# Antibody Fv variants against the helical face of a DUF6172 family protein

The surface covered by this antibody Fv lay mostly on two helical stretches of the target, a DUF6172 family protein from Pseudomonadota. One stretch was rich in basic side chains, the other mixed aspartates with nonpolar residues, and an acidic tail lay nearby. All structures and binding outcomes described here came from computation, not measurement.

Target sequence: MRKNFTLISPNKQRERVLDGVKHEIRQYLRRERKRELPAGSNYWDFDCRFGLTKESAETVPLADLIDRVGAAAADGADAFYVEVLARPAVKAVHERRAAPDDEGDDEGAQG

Starting Fv: VH: QVQLVQSGAEVKKPGASVKVSCKAFGYISTSHILHWVRQAPGQGLEWVGWISPHDGITNYAQKFQGRVTMTRDTSISTAYMELSRLRSDDTAVYYCARRKFFYDGLSIWGQGTMVTVSS VL: DIQMTQSPSSVSASVGDRVTIACRASESIYGFVNWYQQRPGKAPQLLIYAADNLESGVPSRFSGSGSGTDFTLTINSLQPEDFATYYCQQDLSLPWTFGGGTKLEIK

A model of the two together, with the target as the first chain:
């Protein structure tokens, strides 16, 4: 996803538009996580950028993304840029084993 | 093992301030927003706010705006919640908590810190 | 703010019973609902996230359902360790809000 969002709508209240944006981002991430992995990879990771514009966007932690959208809107932003790019990746053996206990869906945790 | 360890119980007088700490173990503390949730004795759960240790950005529930300050010290993987002008109805257990992922709820909780405000 | 109305406030049940707990949001929250179990003197524990996803390590007798405004937690074949307080919570909109809780007591 590389998308500019606006909270301005002729038909919906700003808060309802914002809720829809968060839902759209969440649904996009769920779909991408379910995609078939290429050979040699064991999970989908994501590179995230967020800002008021594409040019001002900065790298943000994936876990923060939806909550940061909410914070920007609360701070008065009516538009922002979201970039979420799925990247096939390989977790280290130690890191993968710790994750199944904590996340349940590390084998399916992100999907 | 991912873990959040909080500071010990506090007893305060009305009008004082309290600062609760939450230390992160087993993960990079800047990788996740840290939420604060409180529970008055015999009552339900109430969200106080969050801090991103990544850049120090905060968001507070309107009820606490002007009385709560959340900070972090990334060098010791520790976040803080300070509540000022304490009242007797601020008596509660204060929890720090985080998500594991972007789509789950609060899956990792600190043990809680009891703050008692006695008039 | 999104209000979460949880019912019943308490239920008395026996080991082996099936219990259903309801949660209603004041507006659509899609599937942004989490369910927590809290035992006395303990922090809450996540059971269900995103309306219907079972958290790792949670027994399969727990299940969640619903979308939009109406959500349900179901516990099949109650065990002694299930007697606790249960909370629903929405994480769509700030401030995050919890239901009032359901205390599940042994009959």
């Amino acid at each position: 996803m590389r998308k500019n969002f606006t909270l301005i709508s002729p038909n919906k209240q700003r808060e309802r538009v914002l809720d829809g944006v968060k839902h759209e981002i969440r649904q996009y991430l769920r779909r991408e996580r379910k995609r078939e992995l290429p050979a040699g990879s064991n999970y989908w990771d994501f590179d995230c950028r967020f800002g008021l514009t594409k040019e001002s966007a900065e790298t943000v932690p994936l876990a923060d993304l939806i909550d940061r959208v909410g914070a920007a809107a609360a701070d008065g932003a009516d538009a922002f840029y979201v970039e979420v790019l799925a990247r096939p990746a390989v977790k280290a053996v130690h890191e993968r084993r710790a994750a199944p206990d904590d996340e349940g869906d590390d084998e399916g945790a992100q999907g | 093992q991912v873990q959040l360890v909080q500071s010990g119980a506090e007893v305060k007088k009305p009008g004082a301030s309290v600062k609760v700490s939450c230390k992160a173990f087993g993960y990079i503390s800047t990788s996740h927003i840290l939420h604060w949730v409180r529970q008055a004795p015999g009552q339900g759960l109430e969200w106080v706010g969050w801090i991103s240790p990544h850049d120090g950005i905060t968001n507070y529930a309107q009820k606490f705006q002007g009385r709560v300050t959340m900070t972090r010290d990334t060098s010791i993987s520790t976040a803080y919640m300070e509540l000022s002008r304490l009242r007797s109805d601020d008596t509660a257990v204060y929890y720090c908590a985080r998500r594991k992922f972007f789509y789950d709820g609060l899956s990792i909780w600190g043990q809680g810190t009891m703050v008692t405000v006695s008039s | 703010d999104i209000q979460m109305t949880q019912s019943p406030s308490s239920v008395s049940a026996s080991v082996g019973d099936r219990v259903t707990i309801a949660c209603r949001a004041s507006e659509s929250i899609y599937g942004f609902v989490n369910w927590y179990q809290q035992r006395p003197g303990k922090a809450p524990q996540l059971l269900i996230y995103a309306a219907d996803n079972l958290e790792s390590g949670v027994p399969s007798r727990f299940s969640g359902s619903g979308s939009g405004t109406d959500f349900t937690l179901t516990i099949n074949s109650l065990q002694p360790e299930d007697f606790a307080t249960y909370y629903c919570q929405q994480d769509l909109s700030l401030p995050w809000t919890f239901g009032g809780g359901t205390k599940l007591e042994i009959k």

Numbering runs sequentially along each chain and follows no antibody scheme. Binder residues are marked HC (heavy chain) or LC (light chain), and unmarked residues belong to the target.

In the starting model, the HC covered the stretch from P61 to A71, and its CDR-H3 reached across to R26 and L29. The LC lay along R16 to R26. Each round was built on and compared with the template, meaning the best design up to that point, beginning with the starting Fv.

## Round 1: HC R to L at position 99

Changing R to L at position 99 of the HC greatly reduced predicted binding. In the template, this CDR-H3 arginine formed a salt bridge with D67. Leucine had no charge to offer the carboxylate, and the variant could not be placed reliably on the target. The ion pair was probably an anchor for the HC, and arginine stayed.

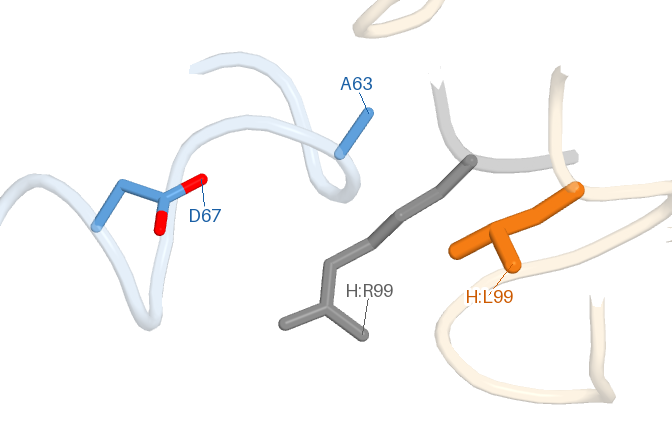
HC R to L at position 99, with the old side chain in gray, the new one in orange, and target A63 and D67 in blue. Dashes in these pictures mark polar contacts in a single prediction; some don't hold up in repeat predictions, and the text doesn't count them.

## Round 2: HC Y to Q at position 103

With Y to Q at position 103 of the HC, the design came out far behind in the prediction. HC Y103, in CDR-H3, had made a backbone hydrogen bond to R26, whereas the variant gave no dependable pose. Glutamine could in principle make the same backbone bond, so the loss more likely reflected replacing a largely nonpolar ring with a flexible, polar amide. The edit was dropped.

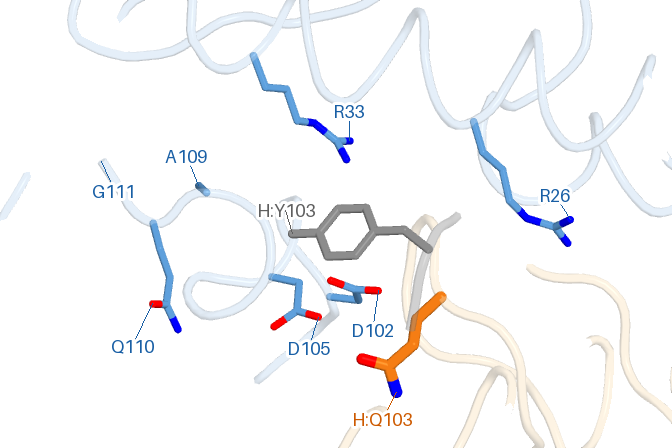
HC Y to Q at position 103, shown with target R26, R33 and tail residues including D102 and D105.

## Round 3: HC F to H at position 102

The modelled interface deteriorated after F to H at position 102 of the HC. Histidine lay against L29 and L62, as the CDR-H3 phenylalanine had, but the Fv moved. HC S52 lost its hydrogen bond to D64, and HC H54 left P61. A smaller, more polar ring was probably a poorer partner for the leucines, and the template kept phenylalanine.

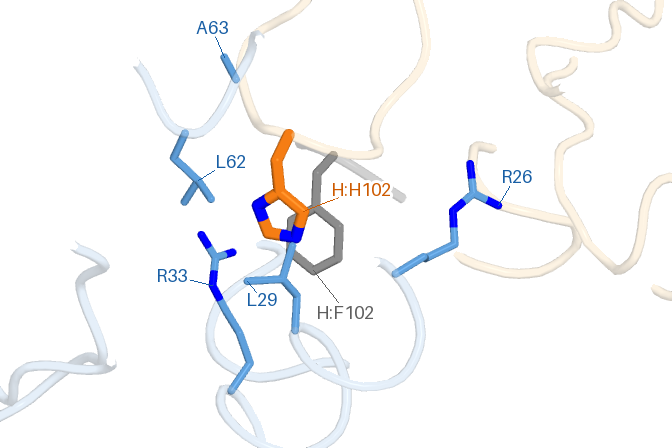
HC F to H at position 102, among target R26, L29, R33, L62 and A63.

## Round 4: HC I to H at position 33 and LC Y to N at position 49

Combining I to H at position 33 of the HC with Y to N at position 49 of the LC sharply decreased predicted affinity. HC I33, in CDR-H1, had rested against D64 and D67, with a backbone hydrogen bond to D64. The framework residue LC Y49 had no lasting target contact. No reliable complex emerged, and although the old contacts cast suspicion on the HC edit, this round could not separate the two. Neither was kept.

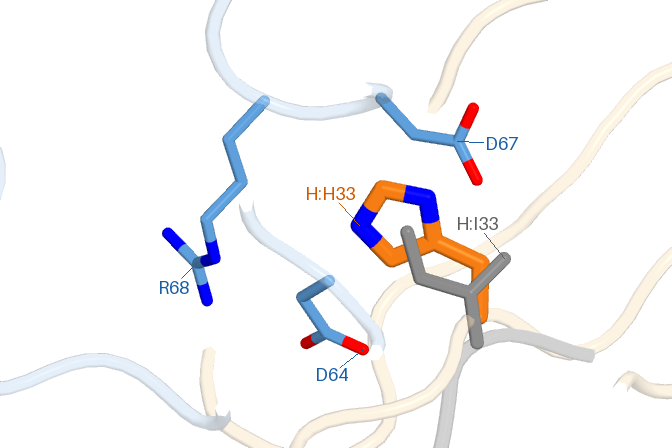
HC I to H at position 33, with the variant laid onto the template's pose beside target D64, D67 and R68.

## Round 5: HC Y to L at position 103

Predicted binding was essentially unchanged by Y to L at position 103 of the HC. In place of the backbone hydrogen bond to R26, leucine packed against R26 and I66. The pose moved, separating HC S52 from D64 and HC H54 from P61. Set beside the glutamine result, this suggested that the position needed nonpolar bulk more than an aromatic ring. Tyrosine remained in the template.

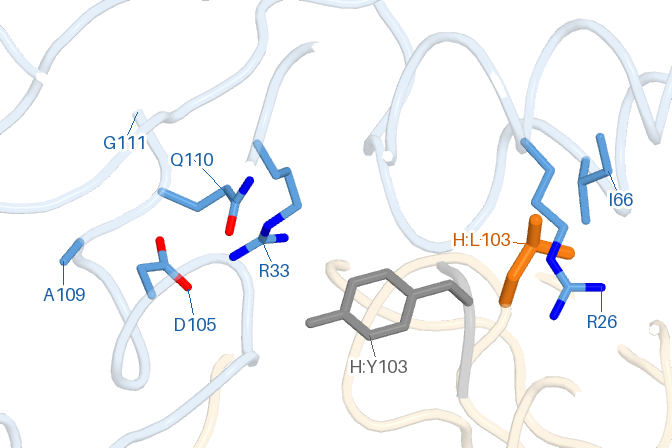
HC Y to L at position 103, with target R26, R33, I66 and part of the tail.

## Round 6: LC Y to N at position 49

On its own, Y to N at position 49 of the LC came out about level in the prediction and was not adopted. Neither side chain engaged the target steadily, although the pose shifted. This made histidine at HC position 33 the likely cause of the loss in round 4, unless the two edits had interacted.

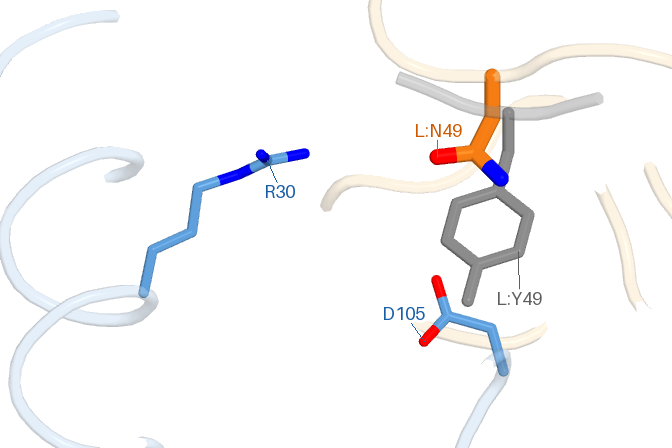
LC Y to N at position 49, shown with target R30 and D105.

## Round 7: LC L to W at position 92

The edit L to W at position 92 of the LC was expected to reduce affinity severely. LC L92, in CDR-L3, had fitted against D19 and K22 and made a backbone hydrogen bond to K22. Tryptophan left the Fv without a credible placement. Its broad indole may have been too large for a spot where the loop approached the helix so closely. Leucine was retained.

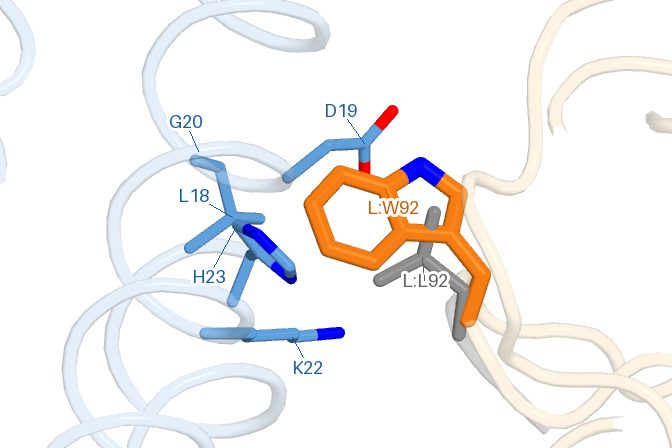
LC L to W at position 92, overlaid on the template's pose with target L18, D19, G20, K22 and H23.

## Round 8: HC I to Y at position 33 and LC F to Y at position 32

A variant carrying I to Y at position 33 of the HC and F to Y at position 32 of the LC fell far behind in the prediction. HC I33 had contacted D64 and D67, while LC F32, in CDR-L1, had leaned on H23 and R26. Each edit brought a hydroxyl into a packed site, which can be costly without a hydrogen-bond partner. With no trustworthy pose and neither edit tested alone, the cause remained open. Both were discarded.

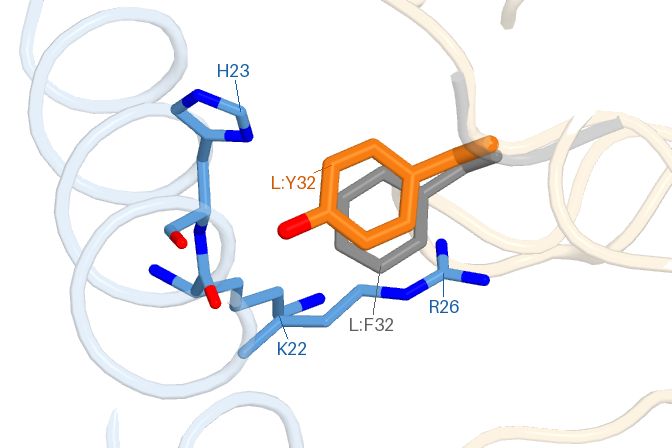
LC F to Y at position 32, with the variant placed on the template's pose near target K22, H23 and R26.

## Round 9: HC F to M at position 102

Predicted affinity held roughly steady with F to M at position 102 of the HC. Methionine kept the contacts with L29 and L62 and also reached A63 and I66. In the shifted pose, HC R98 formed a salt bridge with D106, HC F101 met the same aspartate, and LC F32 reached I66. However, HC H32, HC S52 and HC H54 lost their respective contacts with A63, D64 and P61. A flexible hydrophobic side chain seemed an adequate substitute, but it did not displace the template.

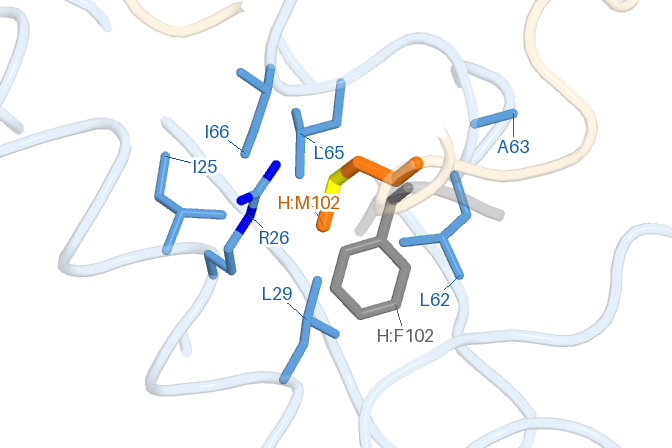
HC F to M at position 102, among target residues including L29, L62, A63 and I66.

## Round 10: HC F to G at position 101 and LC G to D at position 31

Together, F to G at position 101 of the HC and G to D at position 31 of the LC greatly improved predicted binding. LC G31 had only grazed R26. With the Fv repositioned, the new CDR-L1 aspartate formed salt bridges with R26 and R30, plus a backbone hydrogen bond to R26. These arginines sat one helical turn apart, well spaced to share a carboxylate.

In CDR-H3, HC F101 had merely brushed D105, and the glycine made similarly faint contact with A63. Charge pairing was the more visible explanation, but glycine may also have let the loop settle differently, so neither edit could take sole credit. Both entered the template.

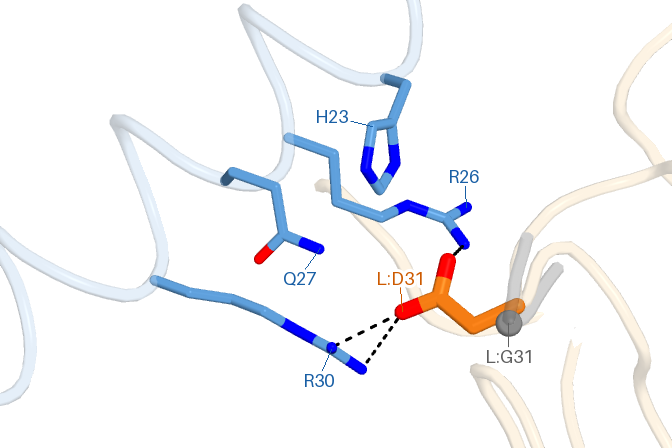
LC G to D at position 31, with target H23, R26, Q27 and R30.

## Round 11: LC S to Q at position 93

The edit S to Q at position 93 of the LC left predicted binding about the same. The CDR-L3 serine had scarcely reached K22, whereas glutamine lay against E15 and D19 and hydrogen-bonded to D19. These polar contacts may have done little more than replace interactions with water. The edit was not carried forward.

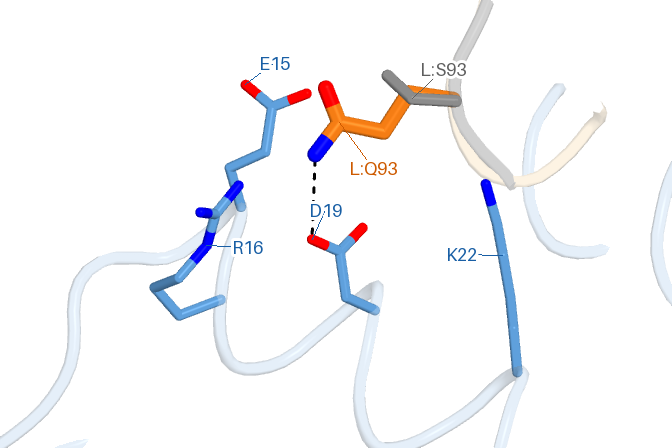
LC S to Q at position 93, beside target E15, R16, D19 and K22.

## Round 12: HC F to K at position 102

Predicted affinity decreased with F to K at position 102 of the HC. Lysine kept L62 but lost L29, instead touching D102 and hydrogen-bonding to the backbone of D101 in the acidic tail. As the pose changed, HC K100 and LC S56 gained contacts with E103, while HC Y103 lost its packing against R30. The tail contacts apparently did not repay the loss of hydrophobic packing, in keeping with the histidine and methionine results. Phenylalanine stayed.

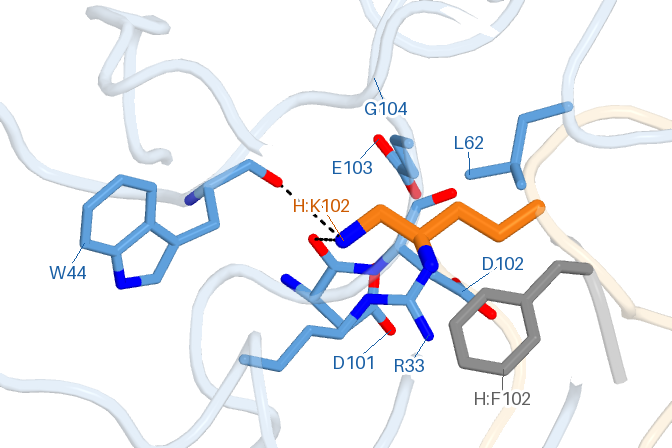
HC F to K at position 102, with target R33, W44, L62 and D101 through G104.

## Round 13: HC K to R at position 100

The modelled interface improved with K to R at position 100 of the HC. In the template, this CDR-H3 lysine made only glancing contact with A63 and D105. Arginine formed a salt bridge with E103 as the pose adjusted. Since the charge was the same, the gain plausibly came from the longer reach and broader hydrogen-bonding edge of the guanidinium group. This variant became the template.

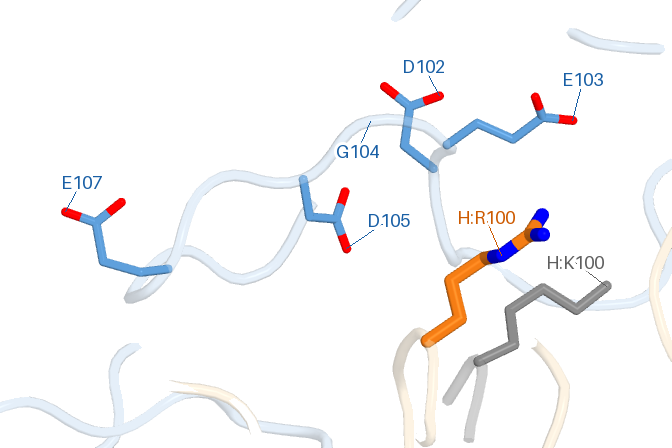
HC K to R at position 100, shown with target D102, E103, G104, D105 and E107.

## Round 14: HC I to F at position 33

Changing I to F at position 33 of the HC was expected to enhance affinity, and the edit joined the template. Isoleucine had packed against D64, D67 and R68, with a backbone hydrogen bond to D64. Phenylalanine gave up that bond but extended the packing to A71, its flat ring probably covering the helix more fully. Size alone therefore seemed unlikely to explain the earlier losses involving histidine or tyrosine here. The accompanying shift brought LC A50 against R26 and put HC D55 near the like-charged D75.

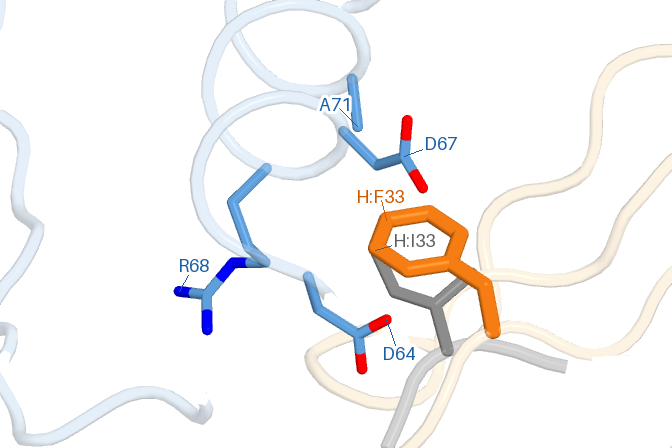
HC I to F at position 33, against target D64, D67, R68 and A71.

## Round 15: HC Y to F at position 27

With Y to F at position 27 of the HC, the design was roughly tied with the template in the prediction. The CDR-H1 tyrosine had skimmed D101, D102, D106 and E107, while phenylalanine had no steady partner in the shifted pose. Those light tail contacts appeared to contribute little, and the template stood.

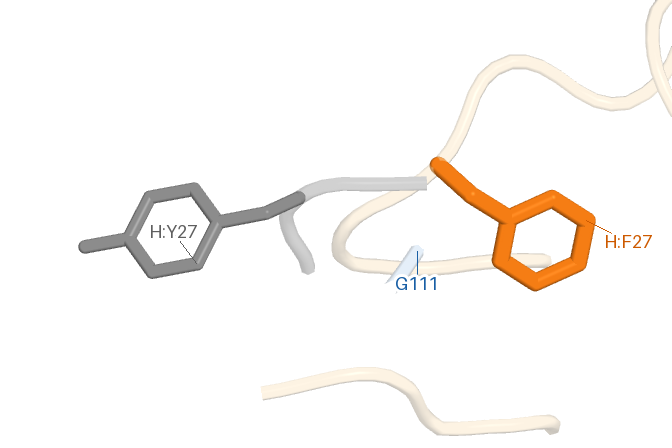
HC Y to F at position 27, with the old binder laid onto the new pose and target G111 drawn.

## Round 16: HC S to K at position 29

Little changed in predicted binding after S to K at position 29 of the HC. Neither residue at this CDR-H1 site held a target contact, so the added charge found no lasting partner. A change in pose moved HC D55 away from D75 but also took LC A50 off R26, effects that may have offset each other. Serine was kept.

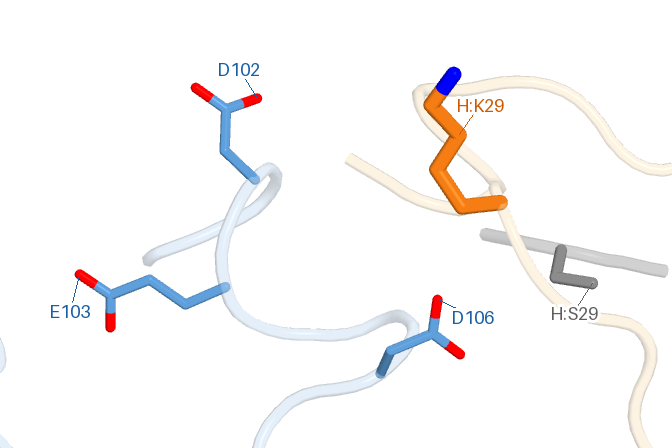
HC S to K at position 29, shown with target D102, E103 and D106.

## Round 17: HC I to N at position 28

The edit I to N at position 28 of the HC had no clear effect on predicted affinity. This CDR-H1 position lacked a stable contact both before and after. The Fv shifted, drawing HC D55 and HC I57 away from D75 and LC A50 away from R26, apparently at little net cost. The template was left as it was.

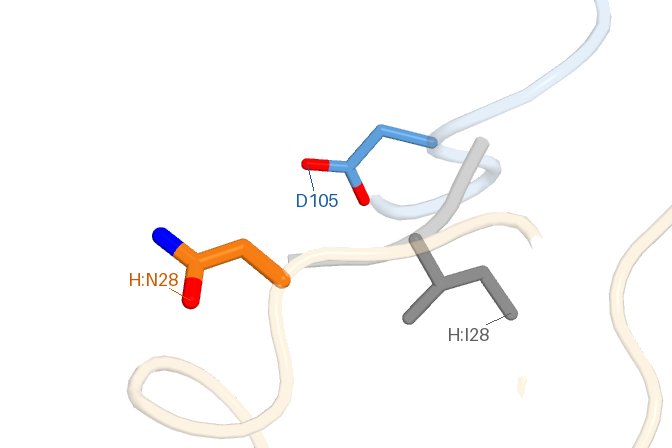
HC I to N at position 28, with the old binder overlaid on the new pose and target D105 drawn.

## Round 18: HC F to K at position 33 and LC L to Y at position 92

Pairing F to K at position 33 of the HC with L to Y at position 92 of the LC strongly reduced predicted binding. HC F33 had covered D64, D67, R68 and A71, and LC L92 had sat against D19 and K22. The variant had no convincing pose. Lysine removed the ring and may have been repelled by R68 despite the nearby aspartates, while tyrosine may have crowded its site, as suspected for tryptophan. Either or both could have been responsible, and neither was kept.

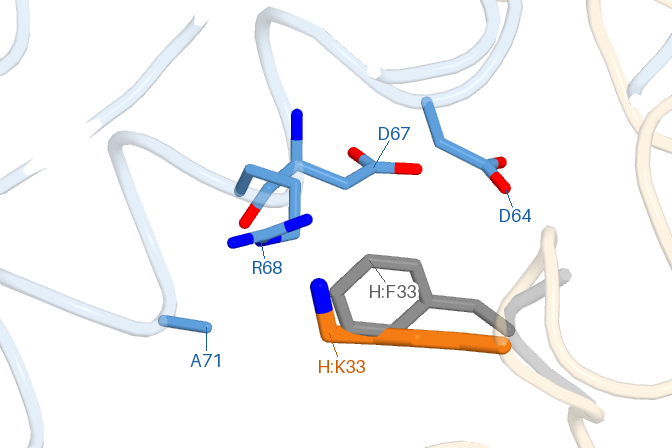
HC F to K at position 33, with the variant laid onto the template's pose beside target D64, D67, R68 and A71.

## The resulting design

The best design overall was the template from round 14, which came out far ahead of the starting Fv in the prediction and had a confidently modelled interface. Its HC carried I to F at position 33, K to R at position 100 and F to G at position 101, and its LC carried G to D at position 31.

Final Fv: VH: QVQLVQSGAEVKKPGASVKVSCKAFGYISTSHFLHWVRQAPGQGLEWVGWISPHDGITNYAQKFQGRVTMTRDTSISTAYMELSRLRSDDTAVYYCARRRGFYDGLSIWGQGTMVTVSS VL: DIQMTQSPSSVSASVGDRVTIACRASESIYDFVNWYQQRPGKAPQLLIYAADNLESGVPSRFSGSGSGTDFTLTINSLQPEDFATYYCQQDLSLPWTFGGGTKLEIK

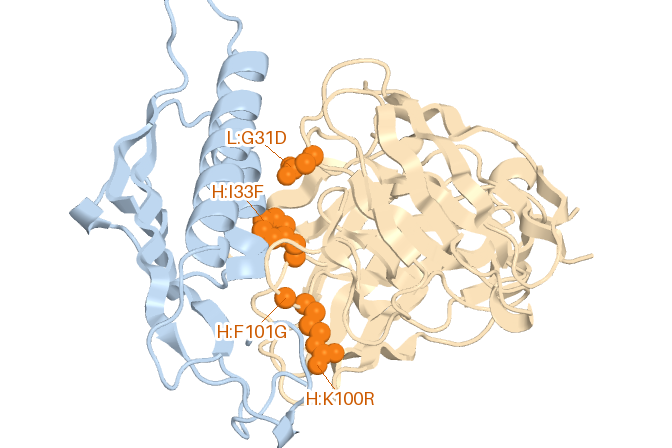
The whole final complex, with the target in pale blue, the binder in pale orange and the side chains that differ from the start as orange spheres.

## What this target wants from a binder

The predictions favored charges matched to each part of the surface: arginine at HC position 99 for D67, and aspartate at LC position 31 for R26 and R30, the latter tested only alongside glycine at HC position 101. Arginine was also preferred at HC position 100, although its bridge to E103 was not a steady feature of the final model.

The packed sites favored nonpolar side chains. Phenylalanine did best at HC position 33, along the helix from D64 to A71. HC position 102 accepted phenylalanine or methionine against L29 and L62, HC position 103 accepted tyrosine or leucine beside R26, and LC position 92 was best left as leucine against D19 and K22.

The predictions disfavored losing the charge at HC position 99, placing histidine or lysine at HC position 102 or glutamine at HC position 103, and putting tryptophan at LC position 92. Polar side chains at HC position 33 were also suspect, though tested only in paired edits. Edits at the margins, at HC positions 27 to 29 and LC positions 49 and 93, brought no predicted advantage.